# Shaping a minibinder for a RecX family regulator

A glutamine near the end of one target helix sits at the heart of this site, with hydrophobic side chains on one flank and charged ones on the other. The target is a bacterial RecX family transcriptional regulator, possibly a single domain of it, and the binder has 94 residues.

Target sequence: MAPAWSPLSWSLFFRTLSFGYMIDPHLHERLLRKIQIRERFESELRKEFGDEPGLDESLSRLKSQGFLDDRRAAEAFVRAKGPASRTYLETLLVEKGVDASEILADHDDMASARAIVEKRKNDPPARVARYLASRGFEADVIESVIAFPNTE

Starting binder: DDDIDEAYDKLEDVLEEEYEKALKENEKDGGNPLVLSNEQLQRIQERVKENMEAFFAENEDLSESVKDDVRDHKADLFAQLKRRNERLREFRAQ

The two are predicted to dock like this:
Amino acid sequence: MAPAWSPLSWSLFFRTLSFGYMIDPHLHERLLRKIQIRERFESELRKEFGDEPGLDESLSRLKSQGFLDDRRAAEAFVRAKGPASRTYLETLLVEKGVDASEILADHDDMASARAIVEKRKNDPPARVARYLASRGFEADVIESVIAFPNTE
Amino acid sequence: DDDIDEAYDKLEDVLEEEYEKALKENEKDGGNPLVLSNEQLQRIQERVKENMEAFFAENEDLSESVKDDVRDHKADLFAQLKRRNERLREFRAQ
């Protein structure tokens, strides 16, 4: 059983989370709440919290505590996007301030495009082609997977 | 098409809304302002599932493959939510 929580216990817990000089505990809690709702990129938090005094100190602390982690956020982001071209995913990750090369090192555009075609094999080919284009696949990949769909 | 993106956005919005409500309960009850109980997580899971099924019922043209993708996204969102919640719960252990 998890231990019972009390207001005093939460005060001590929160002070432990923000312990150290130059940490604003209110800012730290606001940042941590954002992170607990979903993984965040450091760039997102800097954009949202911009000029707040103590932001650098809080972000550094959250990274050292393991609560903020751009690599983990990028991996979650790629999973949430689903099948897409490498170029599409790279563009989105660069906008987040993340180098995509390691995360996408094994990315296979043909495999990703074939996964889309298999899932949408009951759709008209023109609709599937438009969807593939919206996911950043190049025309030669689209033509290949539409003309030669995966075997069952 | 736009249908799968719309479904993903809806799931994420409902999950964030339910998460915020649960944290507010903790603040009101004097609990941890950042960590949810297993009961609260189960309740969020059920409410998000109910909303997803209502969205499917309102969008009868959705193929089964699209619905499966949305279910997989829901499962991934909850796995990540649980992992973040546990990370904070165990912070003192490090």
């Amino acid at each position: 059983m998890a231990p019972a929580w009390s207001p005093l216990s939460w005060s001590l817990f929160f002070r432990t989370l923000s312990f150290g000089y130059m940490i604003d505990p209110h800012l730290h809690e606001r940042l941590l709440r954002k992170i607990q709702i979903r993984e965040r990129f450091e760039s997102e938090l800097r954009k949202e919290f911009g000029d707040e005094p103590g932001l650098d100190e809080s972000l550094s602390r959250l990274k050292s505590q393991g609560f903020l982690d751009d690599r983990r956020a990028a991996e979650a982001f790629v999973r949430a996007k689903g099948p897409a071209s490498r170029t599409y995913l790279e563009t989105l990750l660069v906008e987040k301030g993340v180098d995509a090369s390691e995360i996408l090192a094994d990315h296979d555009d043909m495999a990703s495009a074939r996964a889309i075609v298999e899932k949408r094999k009951n759709d008209p080919p023109a609709r599937v082609a438009r969807y593939l284009a919206s996911r950043g696949f190049e025309a030669d990949v689209i033509e290949s997977v539409i003309a030669f769909p995966n075997t069952e | 098409d736009d249908d799968i993106d719309e479904a993903y956005d809806k799931l994420e919005d409902v999950l964030e809304e339910e998460y915020e409500k649960a944290l507010k309960e903790n603040e009101k009850d004097g609990g941890n302002p950042l960590v949810l109980s297993n009961e609260q997580l189960q309740r969020i899971q059920e409410r998000v599932k109910e909303n997803m099924e209502a969205f499917f019922a309102e969008n009868e043209d959705l193929s089964e493959s699209v619905k499966d993708d949305v279910r997989d996204h829901k499962a991934d969102l909850f796995a990540q939510l649980k992992r973040r919640n546990e990370r904070l719960r165990e912070f003192r252990a490090q």

All structures and binding outcomes here are computational estimates, and none has been measured. Each step makes several substitutions in the best design so far and is compared with that design. Residues belong to the binder unless marked as the target's.

## The first loop and the end of helix 3

Problem 1. In the loop after helix 1, G30 grazes the target's N-terminal segment and N32 rests on target W10. In helix 3, L88 nestles against target F13, L17, Q36 and F67. In which direction do G30→N, N32→L and L88→I push predicted binding?

Solution. Sharply downward, so the starting design stays. Neither new loop residue holds a contact, and I88 keeps only target F67. Isoleucine branches close to the backbone and may fit this patch poorly, though the loop substitutions could share the blame.

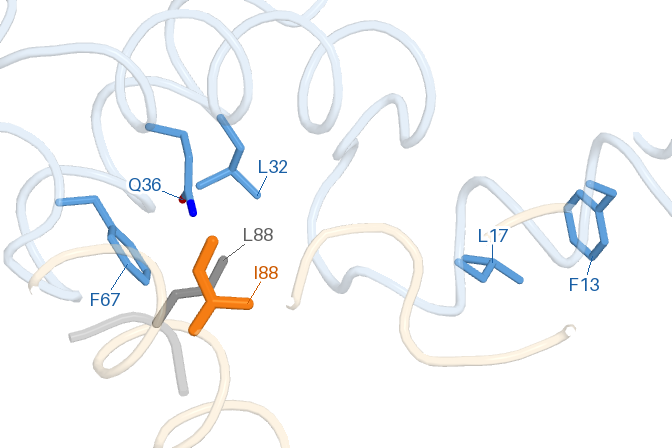
L88→I beside target F13, L17, Q36 and F67, with the old side chain gray, the new one orange and target residues blue. In every panel, a dashed line is a polar contact in that particular model; the text counts only contacts that most of the models share.

Problem 2. N32 touches target W10, and L34 lies against target L32 and R33. R87, in helix 3, pairs with target E39 and contacts target F67 and the like-charged R72. True or false: N32→M, L34→I and R87→I would boost predicted affinity.

Solution. False; it stays about level, and nothing is kept. M32 finds target W5 and F13, while I34 meets target F13, F14 and L32. I87 retains only target F67. The new hydrophobic contacts may offset the lost salt bridge.

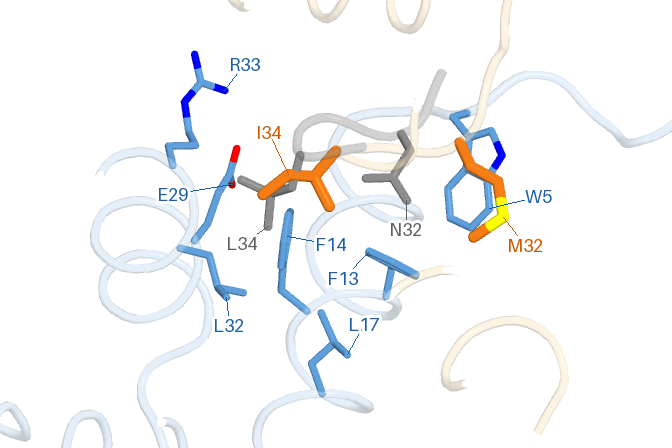
L34→I and N32→M near target W5, F13, F14 and L32.

Problem 3. Loop residue P33 rests on target W10. In helix 3, R92 touches target F13, and R84 hydrogen-bonds to the backbone of target I35, Q36 and I37. Would P33→R, R84→L and R92→Y be expected to raise or lower binding?

Solution. Lower it, most likely, so they are dropped. The binder shifts, R33 pairs with target E29, and Y92 finds no lasting partner. L84 touches target I35 and Q36, but its side chain cannot donate hydrogen bonds, a plausible cost.

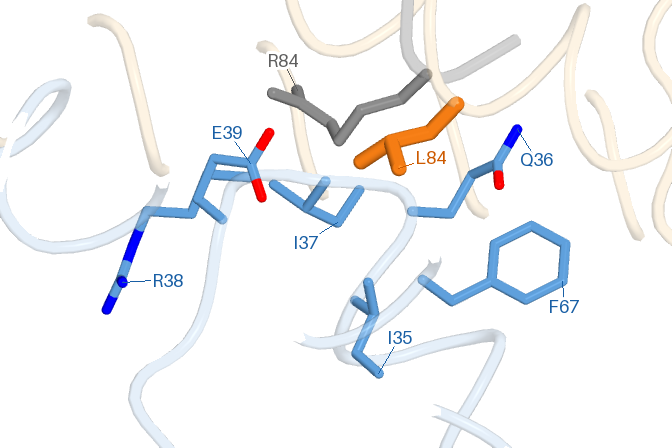
R84→L beside target I35, Q36 and I37.

## The two ends of helix 3

Problem 4. N32 contacts target W10. Early in helix 3, S65 leans on target K119 and hydrogen-bonds to its backbone. What happens to modelled binding with N32→V and S65→A?

Solution. It goes up, and this becomes the best design so far. V32 has no regular partner, while A65 fits against target K119 and R120. Alanine's small size and helix preference may outweigh the lost hydrogen bond, but neither substitution is tested alone.

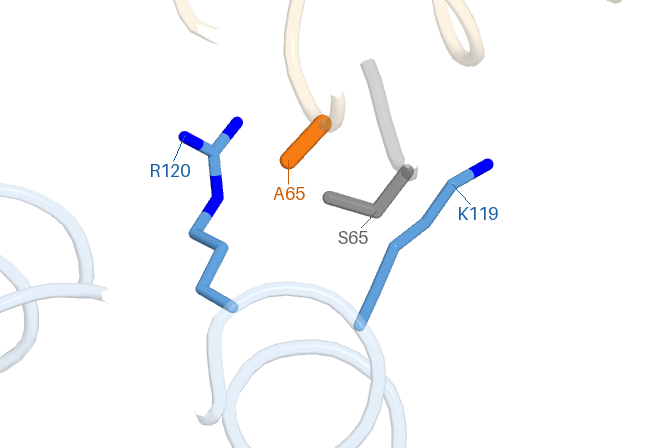
S65→A beside target K119 and R120.

Problem 5. N38, in helix 2, stays clear of the target, and R92 now only brushes target E29 and L32. Is predicted binding enhanced by N38→E and R92→L?

Solution. No, it is essentially unaltered, and neither is kept. E38 also stays clear. L92 reaches target F13, but L88 loses target L32, so one hydrophobic contact may simply replace another.

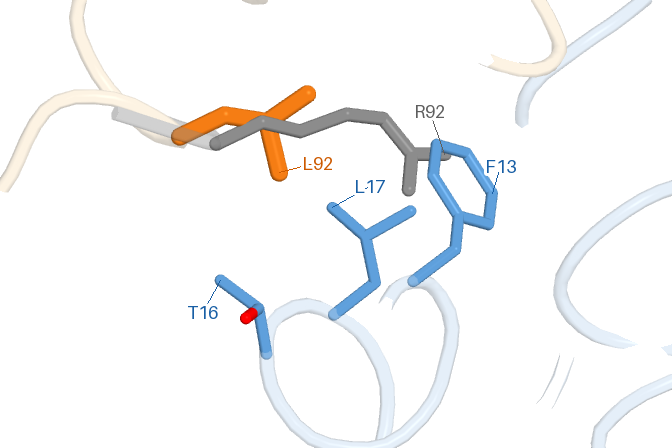
R92→L near target F13, T16 and L17, with the old binder overlaid on the new pose.

Problem 6. N-terminal D1 touches target Y131, A65 sits against target K119 and R120, and L88 contacts target L32, Q36 and F67. Which way do D1→E, A65→N and L88→E push predicted binding?

Solution. Far downward, and all are discarded. The binder has no reliable modelled placement, so new contacts cannot be read. A charge on the hydrophobic patch around position 88 is a likely liability, as is a larger residue at 65.

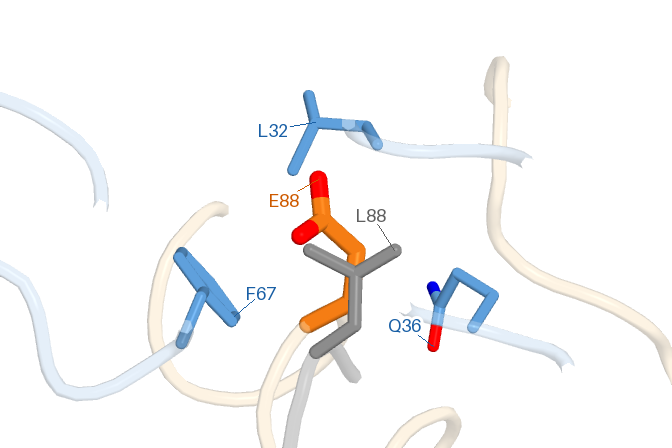
L88→E with target L32, Q36 and F67.

## Around the target's Q36 and R79

Problem 7. Y19, in helix 1, covers target Q36 and I37. L81, in helix 3, grazes target Q36, and R87 lies on target F67 near target R72. True or false: Y19→N, L81→I and R87→K would boost predicted affinity.

Solution. False; it falls, and the best design so far stands. The binder repositions, with N19 and I81 touching target I37 and K87 meeting target G66 and F67. Losing the broad tyrosine ring may loosen the hold on target Q36, whose hydrogen bond with the R84 backbone also disappears.

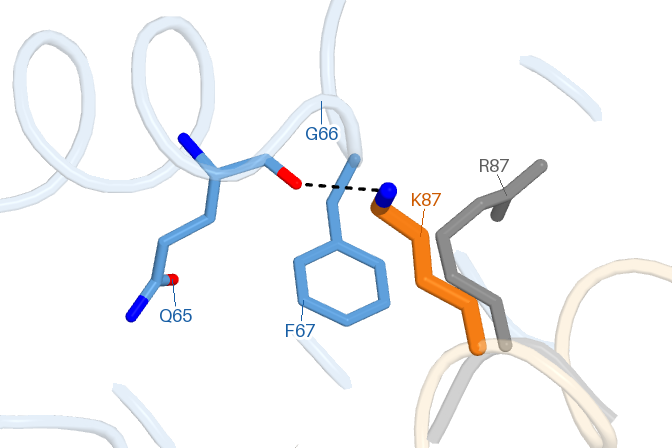
R87→K near target G66 and F67, with the old binder overlaid on the new pose.

Problem 8. L34 lies along target E29, L32 and R33. D76, midway along helix 3, pairs with target R79, and R84 bonds to the target backbone from I35 to I37. Would L34→K, D76→E and R84→Y be expected to raise or lower binding?

Solution. Lower it greatly, so none is kept. K34 trades its packing for a salt bridge with target E29, and E76 preserves the bridge to target R79. Y84 contacts target I35, Q36 and F67 without the backbone hydrogen bonds. That loss echoes step 3 and may matter here too.

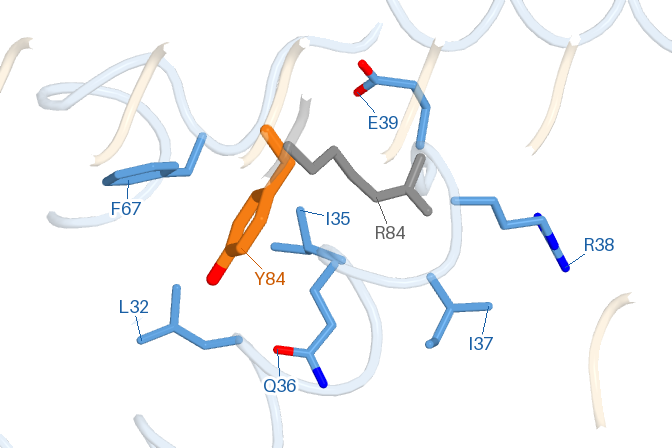
R84→Y beside target I35, Q36, I37 and F67.

Problem 9. L34 still contacts target E29, L32 and R33. In helix 3, D68 skims target K119 and D76 pairs with target R79. What happens to predicted binding with L34→I, D68→R and D76→Q?

Solution. It drops steeply, and the variant is set aside. The binder moves, I34 keeps target L32 and R33, and R68 only skims target K119. Q76 touches target R79 without a salt bridge, and A65 and D69 lose their hold on target K119. Since L34→I was tolerated in step 2, removing acids opposite a basic surface is the likelier cause.

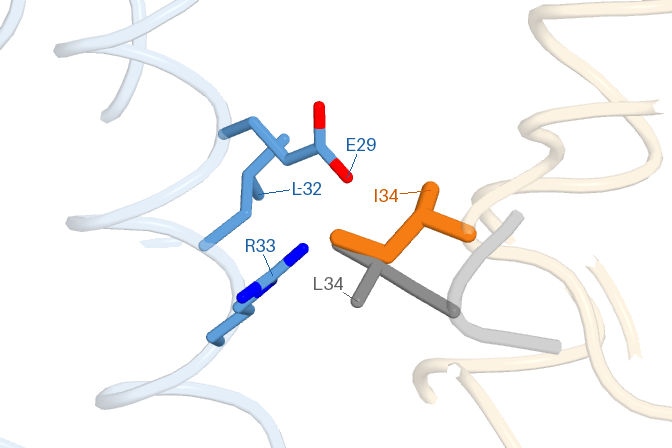
L34→I beside target E29, L32 and R33.

## The hydrophobic rim and the target's K119

Problem 10. D2, at the N-terminus, and loop residue G31 have no lasting target partners, while R92 brushes target E29 and L32. Is modelled binding enhanced by D2→I, G31→L and R92→L?

Solution. Yes, and all three carry forward. I2 stays free, L31 reaches target W5, and L92 settles on target F13 and T16. Elsewhere, D1 pairs with target R130 and S63 hydrogen-bonds to target D123. Added hydrophobic contact may help, but R92→L brought no gain in step 5 and cannot take the credit alone.

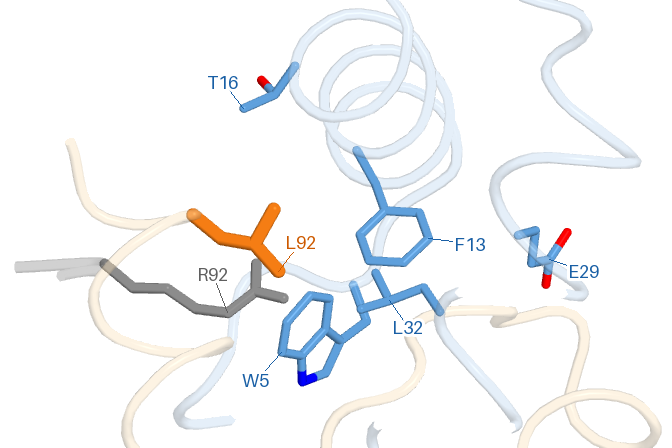
R92→L near target F13 and T16.

Problem 11. Y19 covers target Q36 and I37, and A65 fits against target K119 and R120. In which direction do Y19→A and A65→I push predicted binding?

Solution. Downward, so both are dropped. A19 hardly reaches target I37, I65 keeps only target K119, and nearby S63 loses target D123. Position 19 may need bulk and position 65 may lack room for it, consistent with steps 7 and 6.

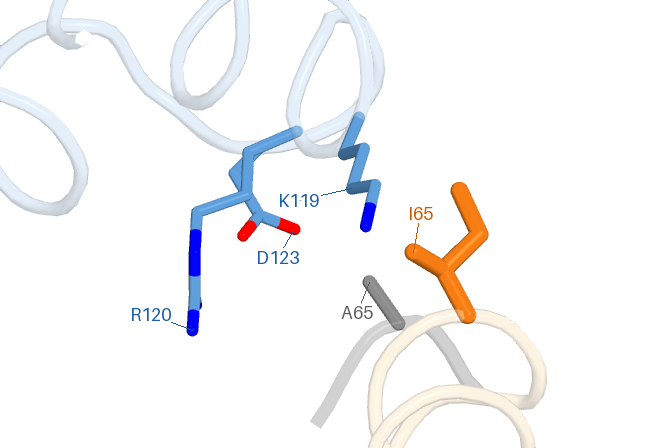
A65→I beside target K119, R120 and D123.

Problem 12. Loop residue K28 and R47 in helix 2 hold no target contacts, and D68 skims target K119. True or false: K28→E, R47→G and D68→E would boost predicted affinity.

Solution. False; it stays roughly level, and none is kept. E28 and G47 remain out of contact. The longer E68 rests on target K119, but with no new salt bridge it apparently adds little.

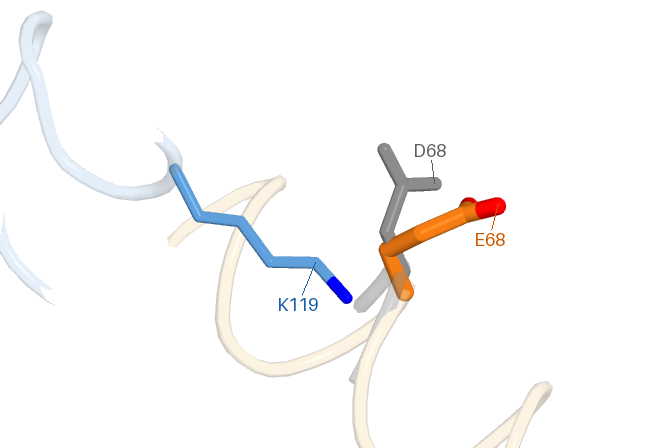
D68→E beside target K119.

Problem 13. K28 has no target partner, while D72 in helix 3 forms a salt bridge with target K119. Would K28→E and D72→E be expected to raise or lower binding?

Solution. Neither, most likely, and the best design so far stands. E28 stays free and E72 keeps the bridge, suggesting that either acid serves here.

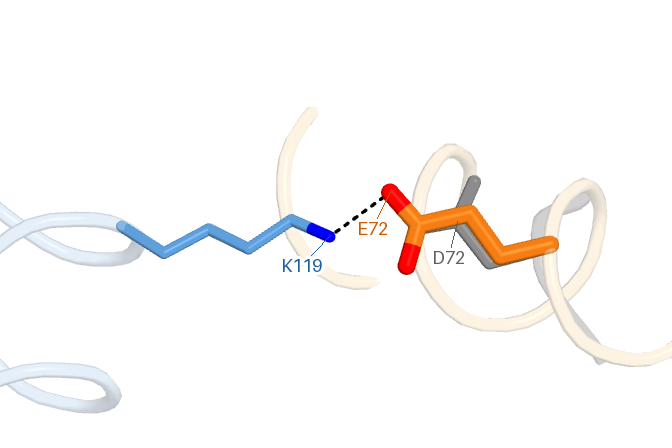
D72→E beside target K119.

## The charged surface from the target's E29 to R40

Problem 14. Loop residues E27 and L62, and A75 in helix 3, currently make no consistent target contact. What happens to predicted binding with E27→R, L62→Y and A75→E?

Solution. It goes down, and they are discarded. R27 pairs with target E29 but also approaches target R33, so repulsion may undercut the gain. Y62 and E75 touch nothing steadily, yet their neighbours S63 and H73 lose hydrogen bonds to the target. The contacts do not single out a cause.

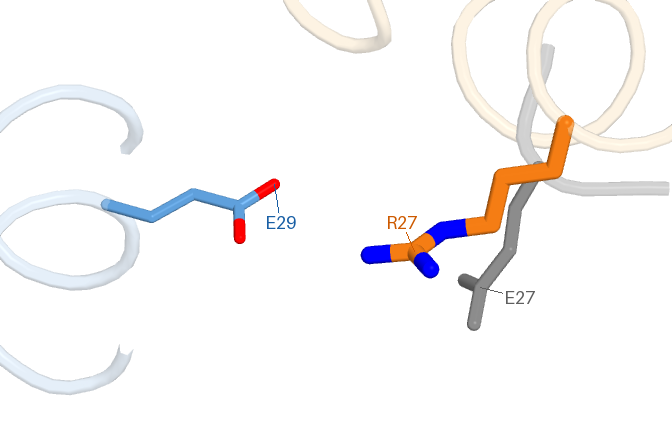
E27→R beside target E29.

Problem 15. E16, in helix 1, touches target I37, and L31 rests on target W5. R84 bonds to the target backbone from I35 to I37 and lies against target R38 and E39. Is predicted binding enhanced by E16→S, L31→F and R84→Q?

Solution. Yes, and all three are kept. S16 only grazes target I37, and F31 loses target W5. Q84 retains hydrogen bonds to target I35 and Q36, while E12 gains a salt bridge with target R38. Unlike leucine or tyrosine, glutamine preserves bonding to the target backbone, and it also removes a positive charge beside target R38. That may explain the gain, though the substitution is not isolated.

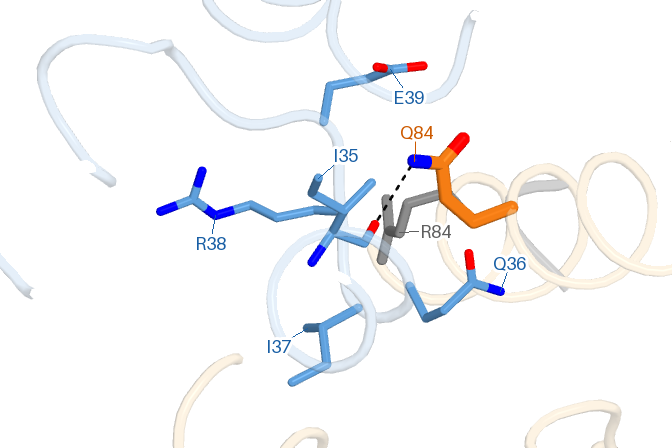
R84→Q beside target I35, Q36 and R38.

Problem 16. In helix 1, Y8 brushes target A80 and R135, and E12 pairs with target R38 and R40. Q80, in helix 3, touches target R38 and hydrogen-bonds to the backbone of target E39. Which way do Y8→E, E12→R and Q80→M push predicted binding?

Solution. Strongly downward, so none is kept. E8 only brushes target A80. R12 puts like charge beside target R38, and M80 keeps its contact with that arginine but loses the hydrogen bond. Both changes plausibly contribute.

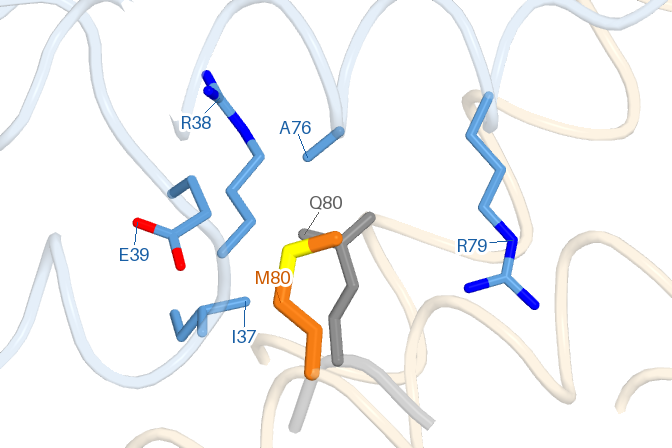
Q80→M beside target R38 and E39.

## What this target wants

The best design overall comes from step 15 and carries D2→I, E16→S, G31→F, N32→V, S65→A, R84→Q and R92→L. It is predicted to bind far better than the start, with a confidently modelled interface.

Final binder: DIDIDEAYDKLEDVLSEEYEKALKENEKDGFVPLVLSNEQLQRIQERVKENMEAFFAENEDLSEAVKDDVRDHKADLFAQLKRQNERLREFLAQ

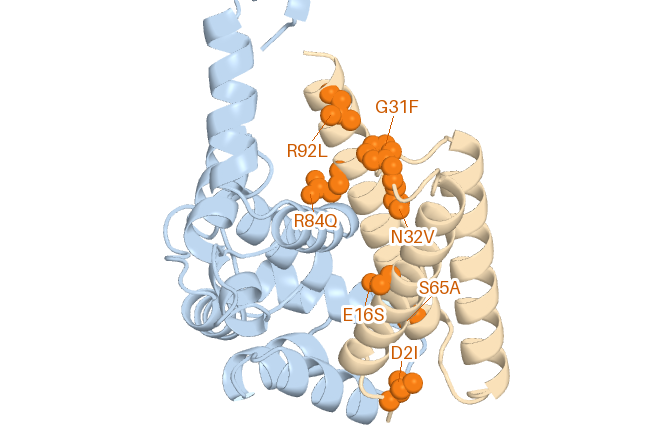
The whole final complex, with the target pale blue, the binder pale orange and side chains that differ from the start as orange spheres.

Because substitutions came in groups, preferences at single positions are inferences. At the centre, the predictions favor hydrogen-bond donors facing the target backbone: glutamine at 84 for target I35 and Q36, and glutamine at 80 for target E39. Around them, they favor Y19 over target Q36 and I37, an aliphatic residue at 34 against target L32, and L88 and F91 on target F67.

Along the target's basic surface, the predictions favor acids: D1 for target R127 and R130, D5 for target K81 and R135, E12 for target R38 and R40, E20 for target R33, D69 and either acid at 72 for target K119, and D76 for target R79. Position 65 does best with a small alanine.

They disfavor shrinking Y19, enlarging A65, replacing L88 with isoleucine or glutamate, placing hydrophobic side chains at 80 or 84, and bringing positive charge up to the target's arginines.